The target is a serine/threonine protein kinase from Mycobacterium.

Target sequence: MEGSLERVVCGQSSDPSGPSHAVFLLYATPNDVTRNFAHGAGVAGYSVASSCPGDQASPGTWGDSYRDQTAGLVECGTSAAGKPAVIWTDDDIRRLGIVEGNDIDTLYRWWRGNA

Starting binder: MKKKYLKKFLRLLKKLGLDPEKVEEEYADKNSFDVTYKVGNKTIEIEFFFSPNLKEKNVRKFIFSIFKYIKNFQ

Computed backbone of the complex, before any changes:
Amino acid sequence: MEGSLERVVCGQSSDPSGPSHAVFLLYATPNDVTRNFAHGAGVAGYSVASSCPGDQASPGTWGDSYRDQTAGLVECGTSAAGKPAVIWTDDDIRRLGIVEGNDIDTLYRWWRGNA
Amino acid sequence: MKKKYLKKFLRLLKKLGLDPEKVEEEYADKNSFDVTYKVGNKTIEIEFFFSPNLKEKNVRKFIFSIFKYIKNFQ
Repeated sequence: MEGSLERVVCGQSSDPSGPSHAVFLLYATPNDVTRNFAHGAGVAGYSVASSCPGDQASPGTWGDSYRDQTAGLVECGTSAAGKPAVIWTDDDIRRLGIVEGNDIDTLYRWWRGNA
Repeated sequence: MKKKYLKKFLRLLKKLGLDPEKVEEEYADKNSFDVTYKVGNKTIEIEFFFSPNLKEKNVRKFIFSIFKYIKNFQ
């Protein structure tokens, strides 16, 4: 696996509004995470939507209100199989996350509450 | 080294009450292997890759960071 150090794959969330599939990846450096955010999603056949629900930027930034700073990047999109997806980074811990579900509004809301 | 991290991950799953059971172990090559765990009706796949620069504290942070997601998947 190019650049990744660990990978965990999860199936269906027990939360009815949660994702049906999730992948978490650990990288060695923050630059590796950002590079794979741009390349990994595109290489894996994901298409990126021009916005997330509520007219939020895609790709955009997300933050930790506790520290008043950017925590990472986030984007909404669609897998090659047509499943809505949310892809994001957590830069401090060099983690890339990918979740898929059946409805982008529900999935994004889940992401906002669980990220 | 890799068994140490796997043992900690299993301990975290048990603390969640998920009662993991190892059901399959497969080596992709000398530098990596996959371990599949049965947790209730679901399967959790974990891939480990060796890196000469990997630090134990970073792996531990990664495992703890996904803990909240794992407990919500079955």

All structures and changes in binding described here are predicted, not measured.

## Round 1: Glu45 to Gln

Glu45, in the binder's third strand, makes a backbone hydrogen bond with target Val9. Does Gln here gain or lose affinity relative to the parent sequence, the best design so far?

Prediction: Neither, so the parent stays. Gln45 keeps the bond, suggesting that the backbone matters here more than the charge.

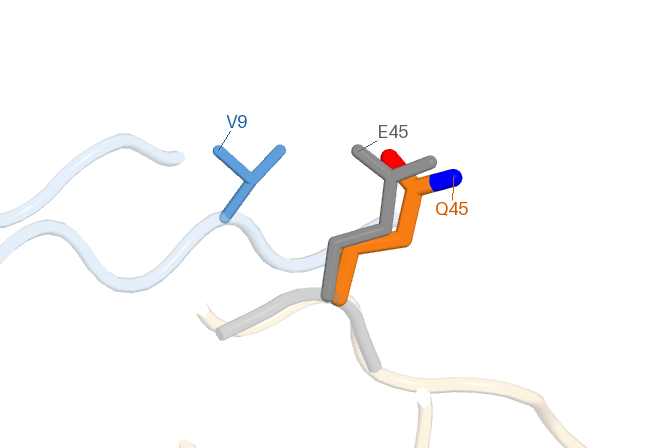
Glu45 to Gln beside target Val9, with the old side chain gray, the new one orange and target residues blue. In every panel, a dashed line is a polar contact in that particular model; the description keeps to bonds found in a majority of the models.

## Round 2: Leu54 to Phe, Phe62 to Ile

Binder loop residue Leu54 rests on target Leu5. Phe62, in the binder's second helix, lies against target Glu6, Val8, Phe24, Leu25, Leu26 and Arg95. Is this pair an improvement?

Prediction: No, a step backward, with no reliable binding pose. Both residues stay hydrophobic, so altered shape may be the problem, but neither mutation can be blamed individually.

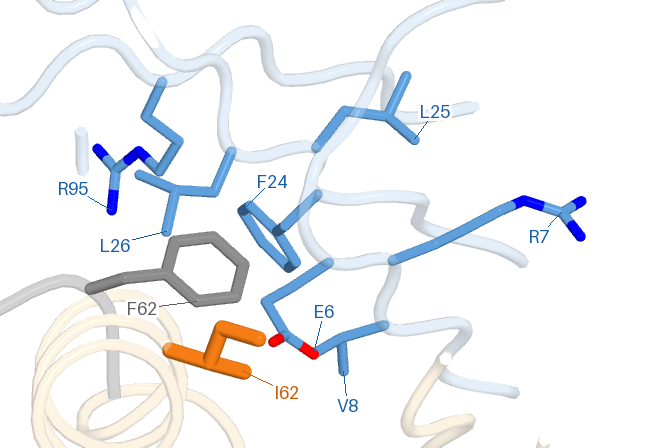
Phe62 to Ile near target Glu6, Val8, Phe24, Leu26 and Arg95.

## Round 3: Glu47 to Lys, Phe49 to Tyr

In the binder's third strand, Glu47 forms a backbone hydrogen bond and a salt bridge with target Arg7, while Phe49 grazes target Ser4, Leu5 and Glu6. How should this variant rank?

Prediction: Level with the parent, which stays. Lys47 loses the salt bridge but keeps the backbone bond, and Tyr49 packs against Ser4. The salt bridge seems dispensable, unless Tyr49 compensates.

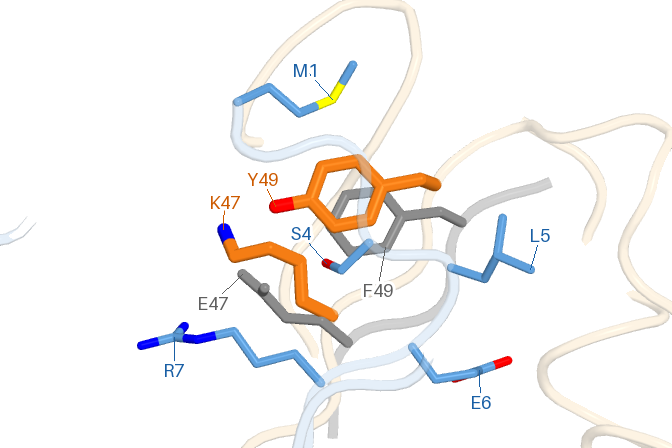
Glu47 to Lys and Phe49 to Tyr beside target Ser4, Leu5, Glu6 and Arg7.

## Round 4: Phe73 to Gly

Phe73, ending the binder's second helix, covers target Cys10, Gly11, Gln12, Ser13, Pro19 and Ala22. Does removing its side chain gain or lose affinity?

Prediction: Neither, and the parent stays. Gly73 only brushes Gln12 and Ser14, and binder Asn72 loses its backbone pairing with Ser14. The contacts do not explain why this costs so little.

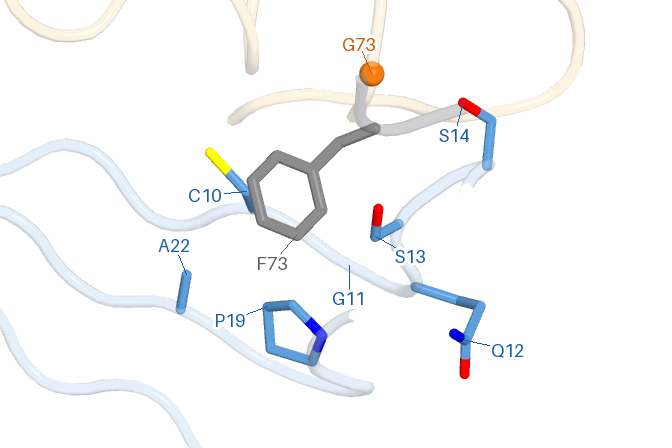
Phe73 to Gly near target Cys10, Gln12, Ser13, Pro19 and Ala22.

## Round 5: Phe48 to Arg

Phe48, in the binder's third strand, has only glancing contact with target Glu6. Is Arg an improvement?

Prediction: No, it is on par and is not kept. Arg48 skims target Leu5 and Glu6 without forming a salt bridge, so a nearby opposite charge is apparently not enough.

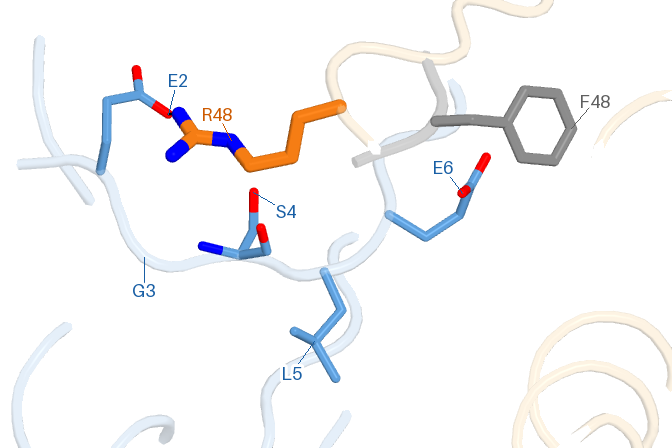
Phe48 to Arg near target Leu5 and Glu6.

## Round 6: Ile44 to Val, Phe50 to Leu

In the binder's third strand, Ile44 just reaches target Val9, and Phe50 has no lasting target contact. Where should this variant rank?

Prediction: Above the parent, which it replaces. Val44 packs against target Cys10, and binder Thr43 gains a backbone hydrogen bond with target Gly11. Leu50 stays off the interface. The strand pairing seems to extend, though either mutation could be responsible.

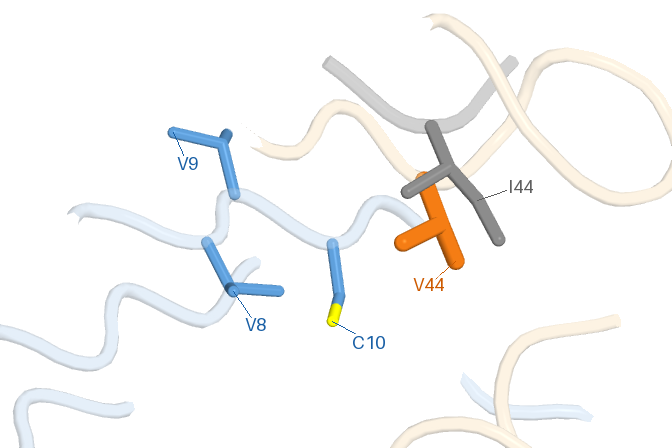
Ile44 to Val beside target Val8, Val9 and Cys10.

## Round 7: Phe62 to Lys

Binder Phe62 still covers the target patch around Val8, Phe24 and Leu26, flanked by Glu6 and Arg95. Does Lys gain or lose affinity?

Prediction: It loses a great deal, and no dependable pose emerges. A slender, flexible lysine probably cannot replace the ring's broad packing, even with Glu6 nearby.

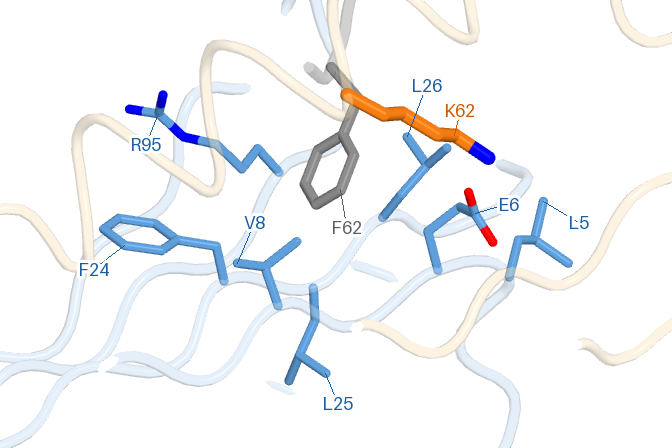
Phe62 to Lys, laid onto the parent's pose, near target Glu6, Val8, Phe24 and Leu26.

## Round 8: Thr43 to Asn

Thr43, in the loop before the binder's third strand, pairs its backbone with target Gly11. Is Asn an improvement?

Prediction: Yes, and it joins the parent sequence. Asn43 keeps that pairing, packs against Gly11 and adds hydrogen bonds to the backbone of target Gly11 and Gln12. Its amide appears well suited to the exposed backbone of this loop.

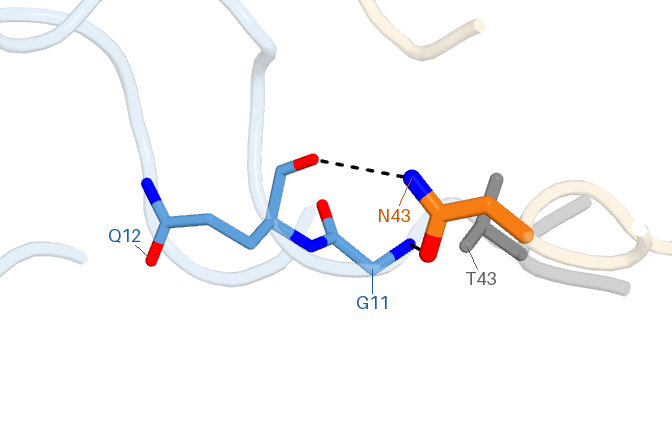
Thr43 to Asn beside target Gly11 and Gln12.

## Round 9: Phe49 to Leu, Asn72 to Pro

Binder Phe49 now hydrogen-bonds through its backbone to target Glu6. Asn72, near the end of the binder's second helix, does likewise with target Ser14. How should this pair rank?

Prediction: Below the parent. Leu49 pairs with and packs against target Leu5, but Pro72 hardly reaches Ser14, and binder Asn43 loses its side-chain bonds to Gly11 and Gln12. The weakened hold on that target loop may explain the drop, without showing which mutation causes it.

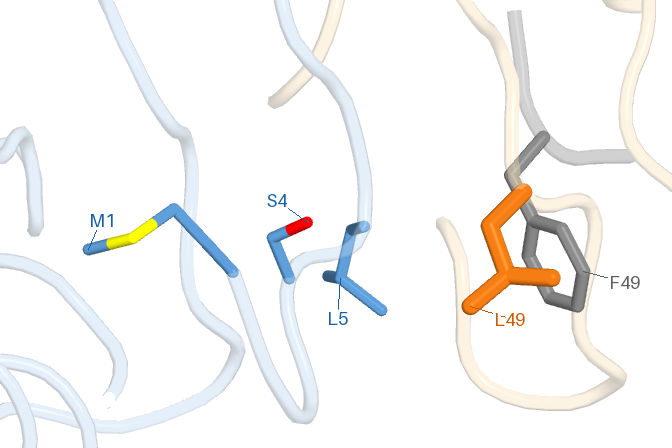
Phe49 to Leu near target Met1, Ser4 and Leu5.

## Round 10: Gln74 to Leu

Gln74, the binder's last residue, lightly touches target Ser14. Does Leu gain or lose affinity?

Prediction: It loses heavily, with no trustworthy pose. A hydrophobic side chain may suit this polar spot poorly, but so slight a contact does not explain so large an effect.

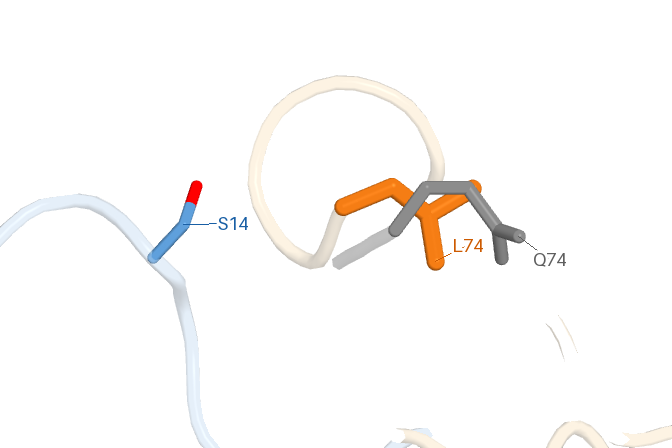
Gln74 to Leu beside target Ser14.

## Round 11: Phe62 to Arg, Tyr69 to Ala

Both sit in the binder's second helix. Phe62 covers the target's Val8, Phe24 and Leu26 patch. Tyr69 lies against target Phe24, Trp110 and Asn114, hydrogen-bonding to the Asn114 backbone. Is this variant an improvement?

Prediction: Yes, and both mutations carry forward. Arg62 forms a salt bridge with target Glu6 and packs on Leu26, while Ala69 touches only Phe24. Binder Phe49 now pairs with target Leu5 and packs against Ser4 and Arg7.

Arginine's flat, charged tip may combine packing and ion pairing in a way lysine's cannot. However, Lys62 was tried alongside Tyr69, so the room left by Ala69 could matter too.

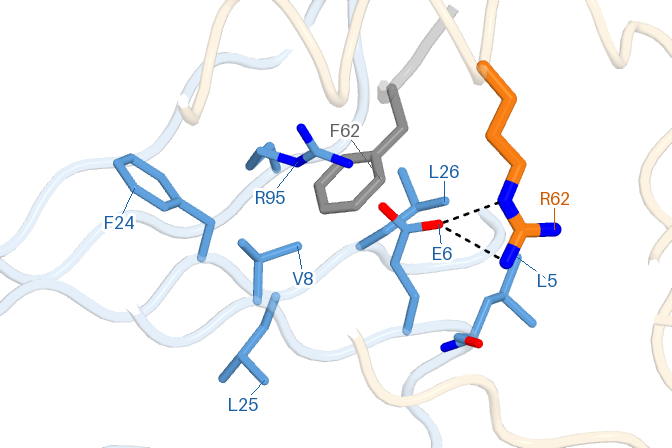
Phe62 to Arg near target Glu6, Val8, Phe24 and Leu26.

## Round 12: Leu54 to Glu

Binder Leu54 still leans on target Leu5 from its loop. Where should the Glu variant rank?

Prediction: Far below the parent, without a reliable pose. A carboxylate is a poor partner for leucine. Since the variant with Phe54 also fell back, this site may need the right size as well as hydrophobicity.

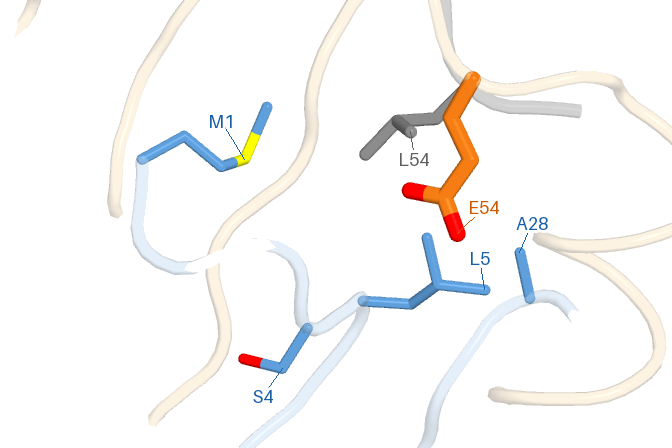
Leu54 to Glu, laid onto the parent's pose, near target Ser4, Leu5 and Ala28.

## Round 13: Asn43 to Thr, Arg62 to Phe

Binder Asn43 bonds to target Gly11 and Gln12, while Arg62 engages target Glu6 and Leu26. Does restoring both starting residues gain or lose affinity?

Prediction: It loses a great deal, and the pose becomes uncertain. Thr43 and Phe62 were tolerated earlier alongside Tyr69. With Ala69, the binder probably depends on the polar contacts of Asn43, Arg62 or both.

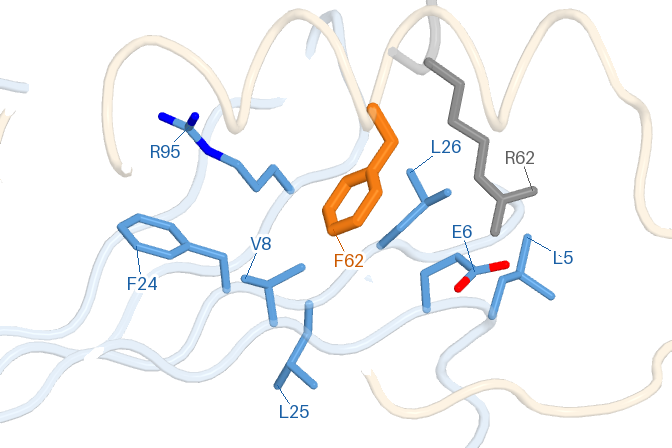
Arg62 to Phe near target Glu6, Val8, Phe24 and Leu26.

## Round 14: Ile66 to Ser, Phe73 to Tyr

In the binder's second helix, Ile66 touches target Glu6, and Phe73 nestles against target Cys10, Ser13, Pro19, Ala22, Phe24 and Trp110. Is this pair an improvement?

Prediction: No, a large step backward, with no convincing pose. Ser66 gives up hydrophobic bulk, and Tyr73 brings a hydroxyl to a largely nonpolar site. Either could be costly, although position 73 tolerated Gly in the starting design.

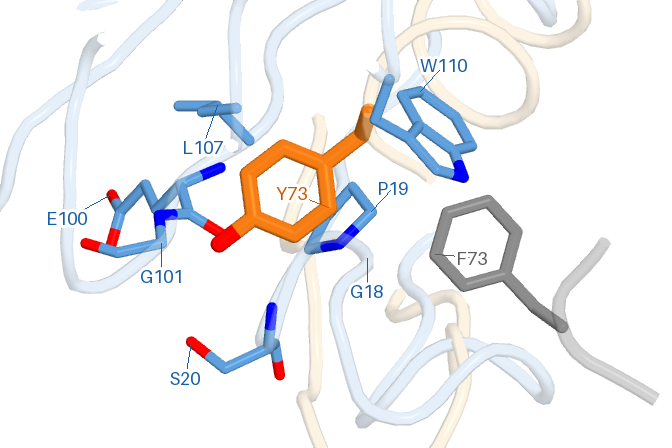
Phe73 to Tyr, laid onto the parent's pose, near target Pro19, Leu107 and Trp110.

## Round 15: Val44 to Pro

Val44, in the binder's third strand, packs against target Cys10. How should the Pro variant rank?

Prediction: Far below the parent. Pro44 only skims target Val8, Val9 and Cys10, and binder Asn43 loses its backbone pairing with Gly11 and its bond to Gln12. Proline's constrained backbone probably distorts this end of the strand.

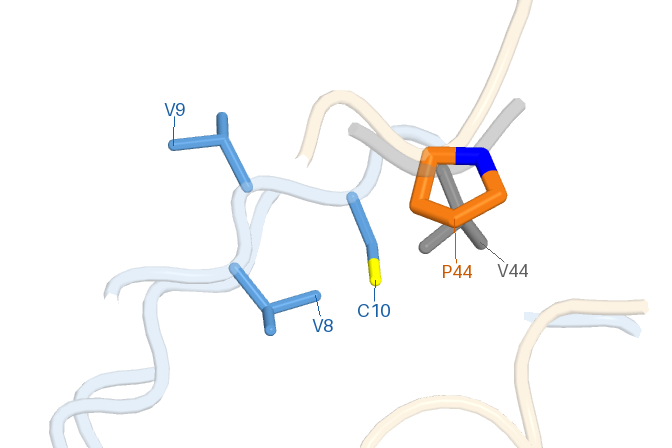
Val44 to Pro beside target Val8, Val9 and Cys10.

## Round 16: Glu47 to Leu

In the current parent, binder Glu47 holds target Arg7 through a backbone hydrogen bond. Does Leu gain or lose affinity?

Prediction: It loses sharply, leaving no dependable pose. Lys was tolerated here in round 3, so negative charge alone is an unlikely explanation. The position may prefer a long, polar side chain beside Arg7.

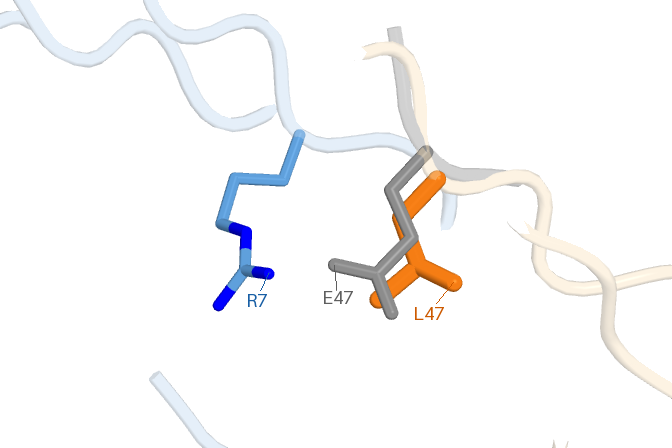
Glu47 to Leu beside target Arg7.

## Round 17: Asn72 to Pro

Binder Asn72 now hydrogen-bonds through its backbone to target Ser13 and Ser14 and rests on Trp110. Is Pro, on its own, an improvement?

Prediction: Yes, a large one, and it is kept. Pro72 retains the Ser14 bonds and Trp110 packing, and binder Ile66 gains contact with target Val8. Proline may stiffen the helix end in a useful shape, though the contacts change little for such a gain. The round 9 variant also carried Pro72, but with Leu49, Phe62 and Tyr69, so the benefit probably depends on context.

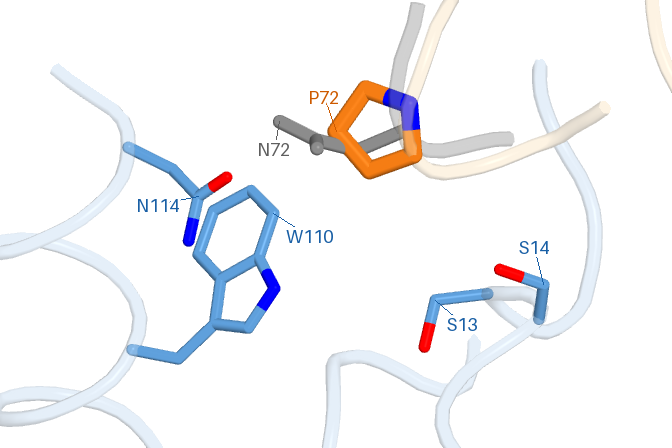
Asn72 to Pro near target Ser13, Ser14, Trp110 and Asn114.

## What this target wants

The best design comes from round 17 and is predicted to bind far better than the start. It carries Asn43, Val44, Leu50, Arg62, Ala69 and Pro72.

Final binder: MKKKYLKKFLRLLKKLGLDPEKVEEEYADKNSFDVTYKVGNKNVEIEFFLSPNLKEKNVRKRIFSIFKAIKPFQ

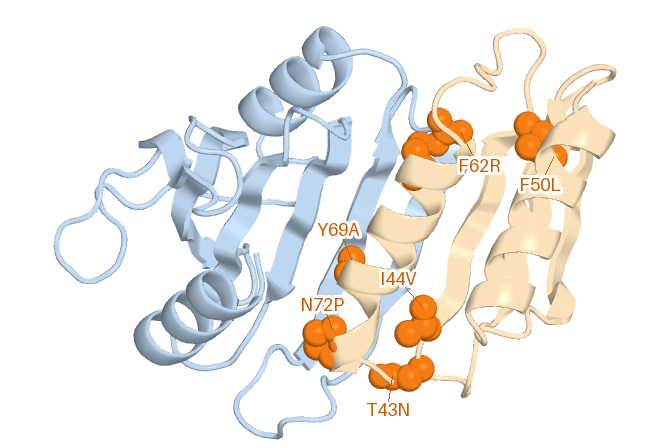
The final complex, with the target pale blue, the binder pale orange and side chains that differ from the start as orange spheres.

The predictions favor a binder strand running along the target from Leu5 to Gly11, with backbone bonds from binder positions 43, 45, 47 and 49. They favor an amide at 43 for the target's Gly11 and Gln12 backbone, a small hydrophobic residue at 44 against Cys10, a polar side chain at 47, and Leu at 54.

On the binder's second helix, they favor Arg62 together with Ala69, reaching target Glu6, Leu26 and Phe24. Hydrophobic Ile66 covers target Val8, and Pro72 sits by Ser14 and Trp110. Phe73 packs widely, though its necessity is unproven.

The mutations to avoid, by these predictions, are Pro at 44, Leu at 47 or 74, Glu at 54, Lys at 62 alongside Tyr69, and Ser66 combined with Tyr73.